# Editing an antibody Fv against a Nocardioides PqqD family protein

Target, a PqqD family protein from Nocardioides: MRCSDGGVTVSLIERASDVAWVDDQTRVVVLRLGHLADLPLVLEGSAAAIWRLLEVGTSQLTLVRIIADMFNLSSSEVEGDVNRFLDSAEQAGVISRMQSE

Starting Fv: VH: EVQLQESGPSLVKPSQTLSLTCSVTGDPVTSDQNSWIRKFPGNKLEYMGYISKSGSTNYHPSLKSRISITRDTSKNQYYLQLNSVTTEDTATYYCARNNLSYWGQGTSVTVSS VL: DIVLTQSPATLSVTPGDSVSLSCRASQSIDEFLHWYQQKSHESPRLLIKYAFLRMSGIPSRFSGSGSGTDFTLSINSVETEDFGMYFCQQDSTDHQTFGGGTKLEIK

Predicted complex (target, then binder):
């Protein structure tokens, strides 16, 4: 059991360990293994872009910076959309948040 | 497609003001953050400062008293002005933009009496 | 200022070797560490952003990793065109800084 009484932790976002996906250049289709009754999740546009960036586990802050760069916008201008996608993907069980160390 | 070109004097005397121009083609100068970087003899790079899309500036603390970065949207250029130069300011000066994705060729400036 | 320490200062290799270049930050910069290549008489070229993101047109033999304070640029099977200077740079704050560089040279 990890002691958490003094640390500031960085939450890493990564693809869930129990998913499979196919990337056909126009979209990403994601399926949770072990939840075979669920429909596949279809990611297009910026959602597919974020999924591809999660090949390497990274923070929400870094994702926001990268998406802001892609659209030549400030972090504050894109943060809401990035957060909405991440919340939806977490609710669907296709990403997870991990504490660093 | 986006291109940056530095221009200005190659020799400046101590105590004078160094003035450099960066000409931008392919994008409006206001569409991105624009920076000045210099490389000293011995391969040491220093980030000098930037002018943002909105026109706000930010400067390296050690230069803040003598640096000015400005732009002219009608000429699609931005500028470096460095006052009271010394031989320590001898360097190759680069303009750069888009989070340092695009760089000019650099212009060599020697400060010598 | 956040100090970036690159090591080694010089790395002598034969084409075909695989190498790793180190950049260490004096404090955590998350993943806001970027890698540049500068060949003789050329301007710096951005290779990797955000520790891991390879820029368009950069060969797949270049890769980056790390987070926090310790970062690595790896070149798998060095080619003759890869010799030159490599710099890391951070922009975790408005006071951006560069490392001192690593020279990659032919043995």
């Amino acid at each position: 059991m990890r002691c958490s009484d003094g640390g500031v932790t960085v939450s890493l976002i990564e693809r869930a360990s129990d998913v499979a996906w196919v990337d056909d250049q126009t979209r990403v289709v994601v399926l949770r293994l072990g939840h075979l009754a669920d429909l596949p999740l279809v990611l297009e546009g910026s959602a597919a872009a974020i999924w591809r960036l999660l090949e390497v586990g990274t923070s929400q802050l870094t994702l926001v910076r990268i998406i802001a760069d892609m659209f030549n916008l400030s972090s504050s201008e894109v943060e809401g959309d990035v957060n909405r996608f991440l919340d939806s993907a977490e609710q669907a069980g296709v990403i997870s948040r991990m504490q660093s160390e | 497609e986006v291109q940056l070109q530095e221009s200005g004097p190659s020799l400046v005397k101590p105590s004078q003001t160094l003035s450099l121009t960066c000409s931008v083609t392919g994008d409006p100068v206001t569409s991105d953050q624009n920076s000045w970087i210099r490389k000293f003899p011995g391969n040491k790079l220093e980030y000098m400062g930037y002018i943002s899309k909105s026109g706000s500036t930010n400067y390296h603390p050690s230069l803040k008293s003598r640096i000015s970065i400005t732009r002219d949207t009608s000429k699609n250029q931005y500028y470096l002005q460095l006052n009271s130069v010394t031989t320590e300011d001898t360097a190759t000066y680069y303009c750069a933009r888009n989070n340092l994705s695009y760089w000019g060729q650099g212009t060599s400036v020697t400060v010598s009496s | 200022d956040i100090v970036l320490t690159q090591s080694p200062a010089t790395l002598s290799v034969t084409p075909g070797d695989s190498v790793s270049l180190s950049c260490r930050a004096s404090q955590s910069i998350d993943e806001f560490l970027h890698w540049y290549q500068q060949k003789s008489h050329e301007s710096p070229r951005l290779l990797i952003k955000y520790a891991f993101l390879r820029m368009s047109g950069i060969p797949s033999r270049f890769s980056g990793s790390g987070s926090g304070t310790d970062f690595t640029l790896s070149i798998n099977s060095v080619e003759t065109e890869d010799f030159g200077m490599y710099f890391c740079q951070q922009d975790s704050t408005d006071h951006q800084t560069f490392g001192g560089g690593t020279k990659l040279e032919i043995k």

The site centred on a helical surface carrying target T62, R65, I66 and D69, flanked by loop residues V56, T58 and N72. The light chain covered most of it, while the heavy chain reached target D69 and N72. Numbering is sequential along each chain.

All structures were computed, and every change in binding reflects a model's assessment of the predicted interface rather than a measurement.

## Light-chain CDR-L2

The first variant made light-chain Y50->P, replacing a tyrosine that lay against target T62, R65, I66 and D69 and hydrogen-bonded to D69. Predicted binding was far weaker. The model found no reliable arrangement for the complex, perhaps because proline both removed the ring and constrained the loop.

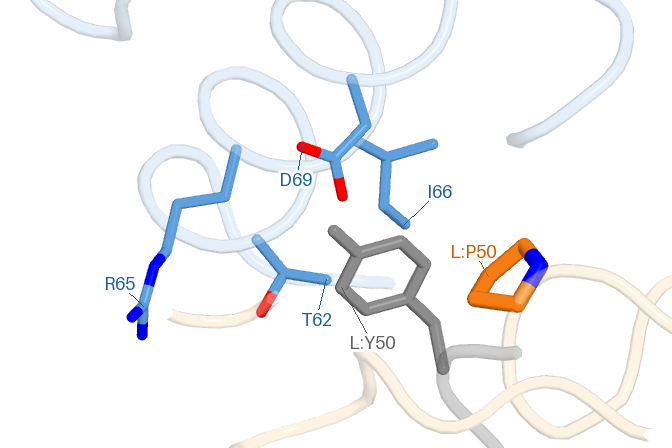
Light-chain Y50->P beside target T62, R65, I66 and D69, with the old side chain gray, the new one orange and target residues blue. Throughout, dashed lines are the polar contacts of just the one model drawn; the text goes by what most predictions agree on, which may be fewer bonds.

Light-chain F52->D replaced a ring resting on target V56 and T58. This edit was expected to hurt badly. The Fv could not be placed with confidence, and a carboxylate probably suited this largely nonpolar patch poorly.

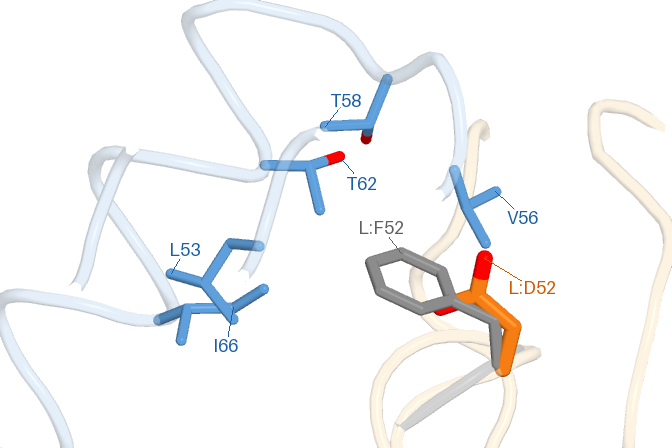
Light-chain F52->D laid onto the earlier pose, near target V56, T58 and I66.

Light-chain M55->A shortened a residue with no lasting target contact. Predicted binding was stronger, and this variant became the baseline. The alanine made no steady contact either, but light-chain L53 gained packing against target L53, while light-chain K49 lost its salt bridge to target D69. The benefit was presumably indirect.

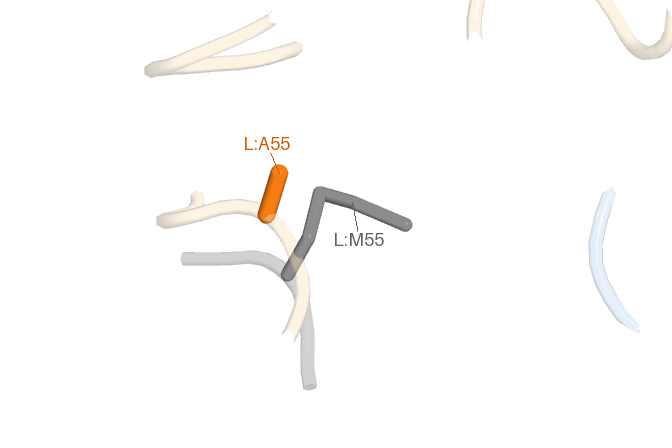
Light-chain M55->A, with no target residue close enough to draw.

## CDR-L1 and the surrounding loops

The next variant combined heavy-chain K53->T with light-chain S28->T, F32->D and F52->L. The lysine had touched target N72 and hydrogen-bonded to its backbone, and the serine had no stable partner. Light-chain F32 had covered target L61, T62 and R65, and light-chain F52 had met target V56 and T58. Predicted binding fell sharply, and no dependable pose emerged. Swapping a packed ring for aspartate was a plausible cause, though no edit was isolated.

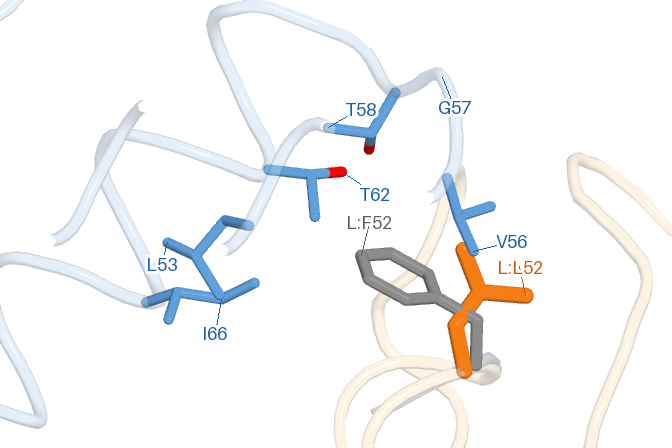
Light-chain F52->L laid onto the earlier pose, near target L53, V56 and T58.

Light-chain S28->N, E31->D, Y50->D and L53->M came together. The serine had no steady contact, the glutamate hydrogen-bonded to target T58 and T62, the tyrosine engaged target R65, I66 and D69, and the leucine touched target L53 and I66. The set was expected to hurt greatly. Its pose was uncertain, but an aspartate near target D69 may have brought repulsion as well as lost packing.

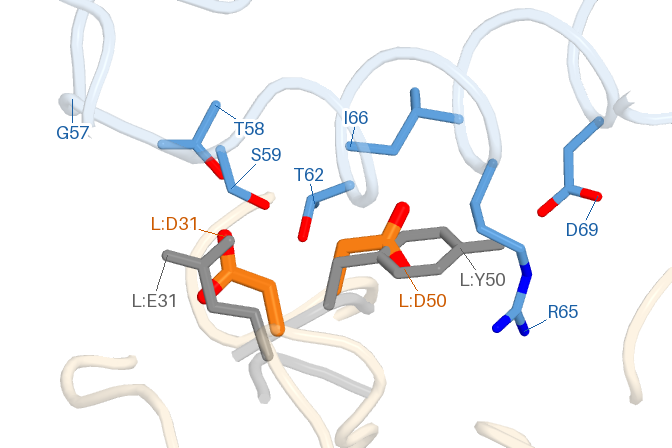
Light-chain E31->D and Y50->D laid onto the earlier pose, near target T58, T62, R65 and D69.

Another variant joined heavy-chain D32->Y and N99->G to light-chain F52->L and D91->S. In that order, the old residues had grazed target N72, hydrogen-bonded to D69, rested on V56 and T58, and formed a salt bridge with R65. Predicted binding was weaker. In a shifted pose, the tyrosine lay against target N72 and the leucine against target L53 and E55, but the glycine had no steady contact and the serine only brushed target R65. The lost polar interactions may have outweighed the new packing.

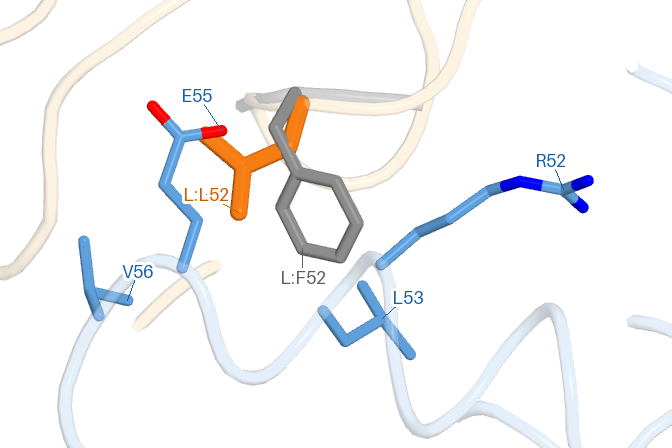
Light-chain F52->L near target R52, L53, E55 and V56, with the old binder laid onto the new pose.

Light-chain E31->L removed the glutamate that hydrogen-bonded to target T58 and T62. It was expected to help, and it joined the baseline. The pose moved, with the leucine settling against target V56 and I66 and light-chain D30 picking up a hydrogen bond to target T62. Light-chain F32 also reached target I66, and light-chain F52 traded target T58 for target L53. Covering nonpolar surface while a neighbour supplied the polar bond probably explained the gain.

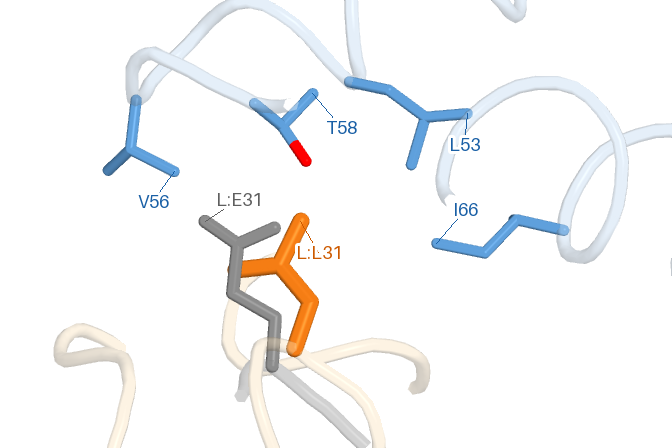
Light-chain E31->L near target V56, T58 and I66, with the old binder laid onto the new pose.

Heavy-chain S31->G was then combined with light-chain F32->S, F52->Q and S92->L. The heavy-chain and light-chain serines had made backbone hydrogen bonds to target N72 and R65, respectively. The first ring had covered target T62, R65 and I66, and the second target L53, E55 and V56. Binding was predicted to be much weaker. The pose shifted, the glycine held no steady contact, and the other new residues only skimmed the target. Lost packing was the likely cost, despite a new salt bridge from light-chain D91 to target R65.

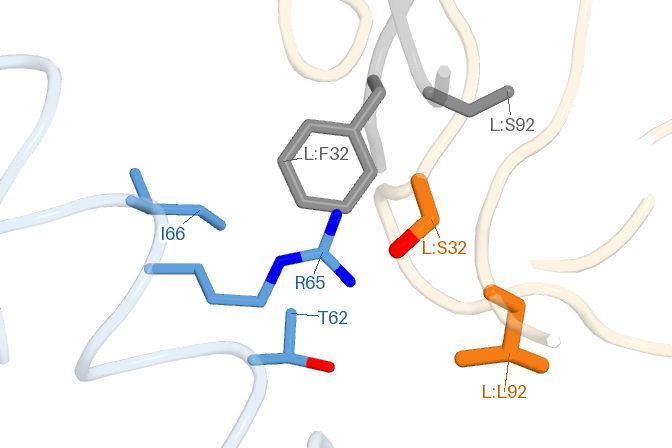
Light-chain F32->S and S92->L beside target T62, R65 and I66.

## Around target D69 and N72

Light-chain Y50->T replaced a tyrosine that now sat on target I66 and M70 and hydrogen-bonded to D69. Predicted binding dropped steeply. Of those partners, threonine kept only target I66, suggesting that this baseline relied on the longer side chain's reach. A salt bridge from light-chain D91 to target R65 again appeared without making up the loss.

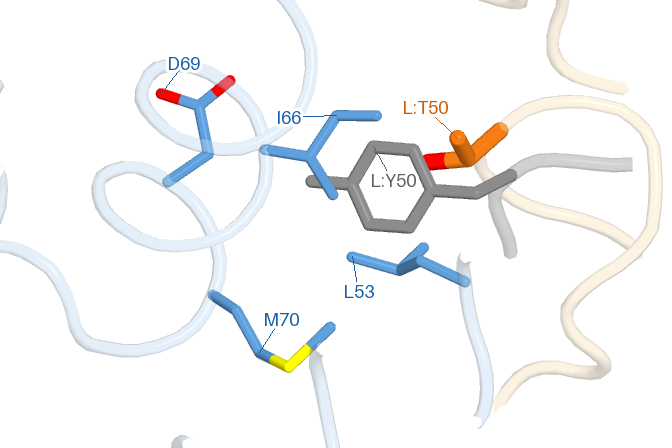
Light-chain Y50->T beside target I66, D69 and M70.

Next came heavy-chain P28->S, D32->H and N98->H with light-chain F52->L. The proline and asparagine had no stable contacts, the aspartate grazed target N72, and the phenylalanine covered target L53, E55 and V56. Predicted binding was stronger, so all four edits entered the baseline.

Heavy-chain H32 packed against target N72 and hydrogen-bonded to it, heavy-chain K53 gained a bond to the same residue, and heavy-chain H98 bonded to target D69. The new serine had no steady partner, and the leucine retained target L53 and E55. Histidine can donate or accept hydrogen bonds, so a richer polar network was a reasonable explanation, although no single edit could be credited.

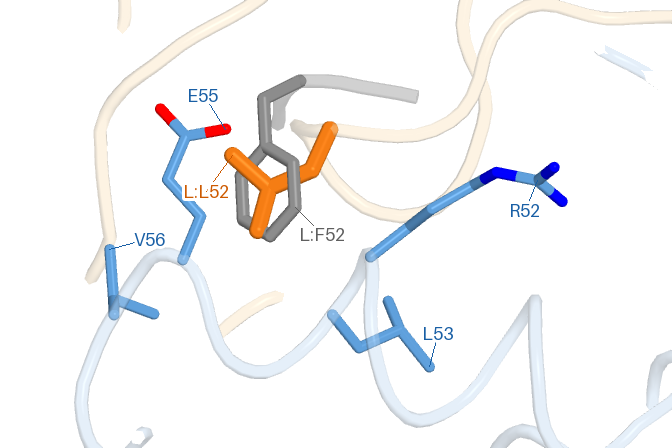
Light-chain F52->L beside target R52, L53, E55 and V56.

Light-chain Y50->F removed the hydroxyl from a tyrosine that touched target I66, D69 and M70 and hydrogen-bonded to D69. Predicted binding was about the same, and the baseline stood. The ring kept its packing without the bond, which was apparently dispensable here.

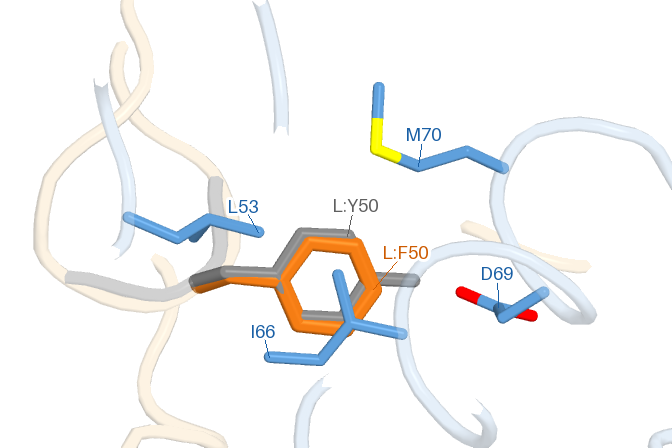
Light-chain Y50->F beside target I66, D69 and M70.

Heavy-chain N99->G removed a side chain that by now only brushed target D69. It was expected to make little difference and was not kept. Glycine had no steady contact, but there was probably little left to lose.

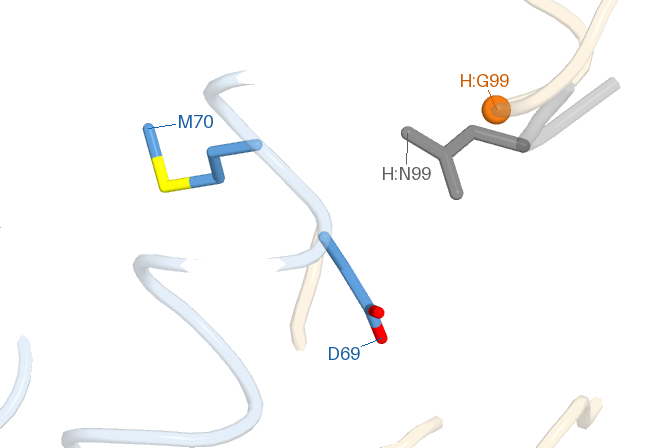
Heavy-chain N99->G beside target D69 and M70.

## The patch around target I66 and M70

One variant combined heavy-chain S31->A with light-chain F32->W, Y50->F and L53->F. The serine's backbone had bonded to target N72. The phenylalanine had covered target T62, R65 and I66, the tyrosine I66, D69 and M70, and the leucine R52, L53 and M70. Together the edits were expected to hurt severely, and no trustworthy pose resulted. Since the tyrosine edit was neutral alone, crowding by the two enlarged side chains was a possible cause.

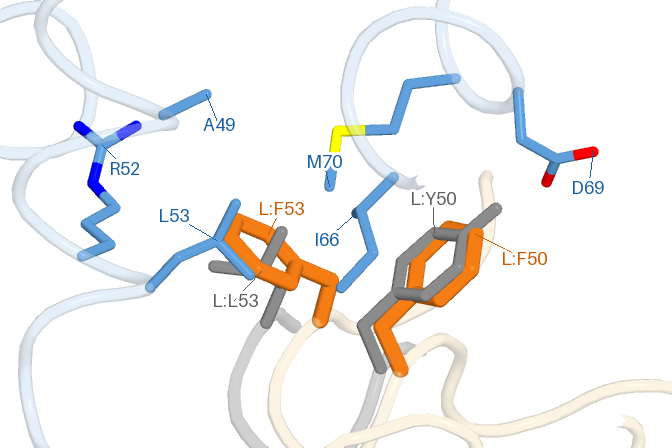
Light-chain L53->F and Y50->F beside target R52, L53, I66, D69 and M70.

Light-chain Y50->S removed the ring that lay on target I66, D69 and M70 and bonded to D69. Predicted binding hardly changed, and the baseline kept tyrosine. Serine touched only target I66, but light-chain K49 regained its salt bridge to target D69, and light-chain D91 no longer sat close to that like charge. These changes, or the bond from heavy-chain H98, may explain why serine was tolerated when threonine in an earlier baseline was not.

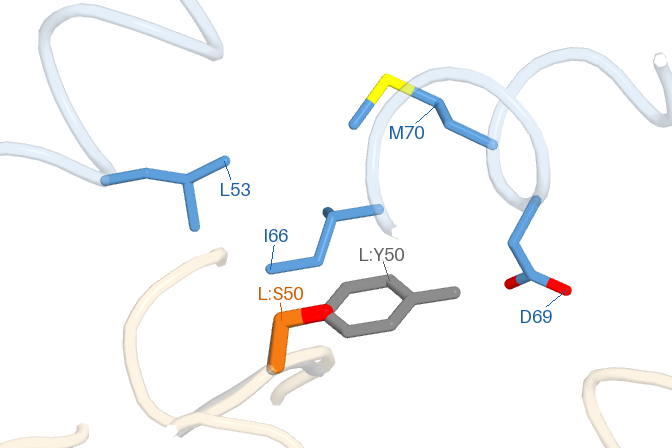
Light-chain Y50->S beside target I66, D69 and M70.

Light-chain F32->M, Y50->N, L53->N and S92->T altered the three residues spanning target R52, L53, T62, R65, I66, D69 and M70, plus a serine whose backbone bonded to target R65. Predicted binding was far weaker. The model could not settle on a pose, possibly because too much packing was disturbed at once.

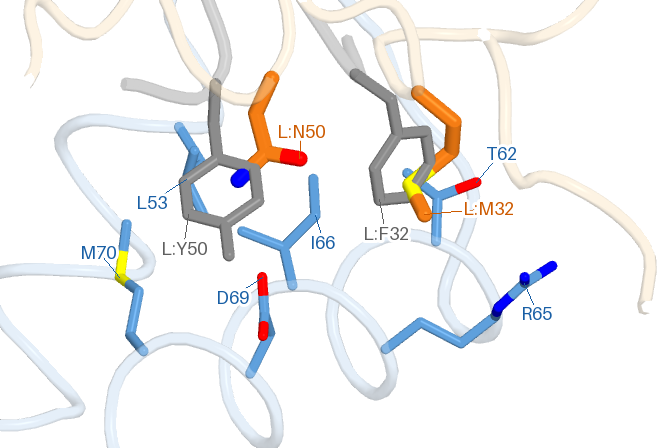
Light-chain F32->M and Y50->N beside target T62, R65, I66, D69 and M70.

## The whole interface

The best design carried heavy-chain P28->S, D32->H and N98->H with light-chain E31->L, F52->L and M55->A. Its interface was confidently modelled, and its predicted binding was far stronger than that of the starting Fv.

Final Fv: VH: EVQLQESGPSLVKPSQTLSLTCSVTGDSVTSHQNSWIRKFPGNKLEYMGYISKSGSTNYHPSLKSRISITRDTSKNQYYLQLNSVTTEDTATYYCARHNLSYWGQGTSVTVSS VL: DIVLTQSPATLSVTPGDSVSLSCRASQSIDLFLHWYQQKSHESPRLLIKYALLRASGIPSRFSGSGSGTDFTLSINSVETEDFGMYFCQQDSTDHQTFGGGTKLEIK

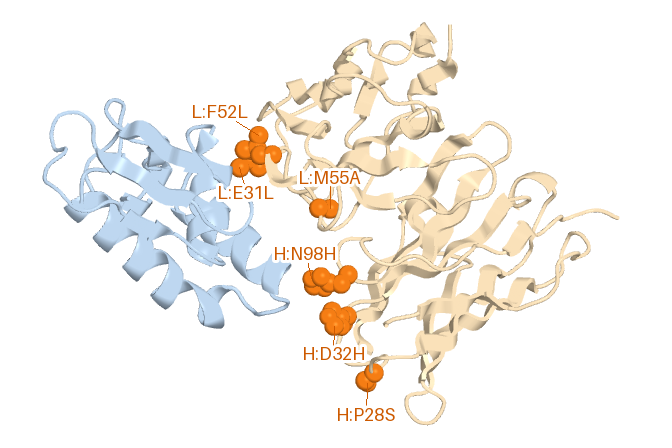
The final complex, with the target pale blue, the binder pale orange and side chains that differ from the start as orange spheres.

The predictions favored nonpolar light-chain packing across target L53, V56, I66 and M70: leucine at light-chain 31 and 53, phenylalanine at 32, and leucine or phenylalanine at 52, with alanine at 55 outside the contact surface. Light-chain 50 accepted tyrosine, phenylalanine or serine in the final background, though proline and threonine were very costly earlier. At the polar end, the favored design had hydrogen-bonding partners for target N72 at heavy-chain S31, H32 and K53, and for target D69 at heavy-chain H98.

The predictions argued against aspartate at light-chain 52 and against changing several light-chain packing residues together. Every variant that replaced light-chain F32 fared much worse, although that position was never edited alone.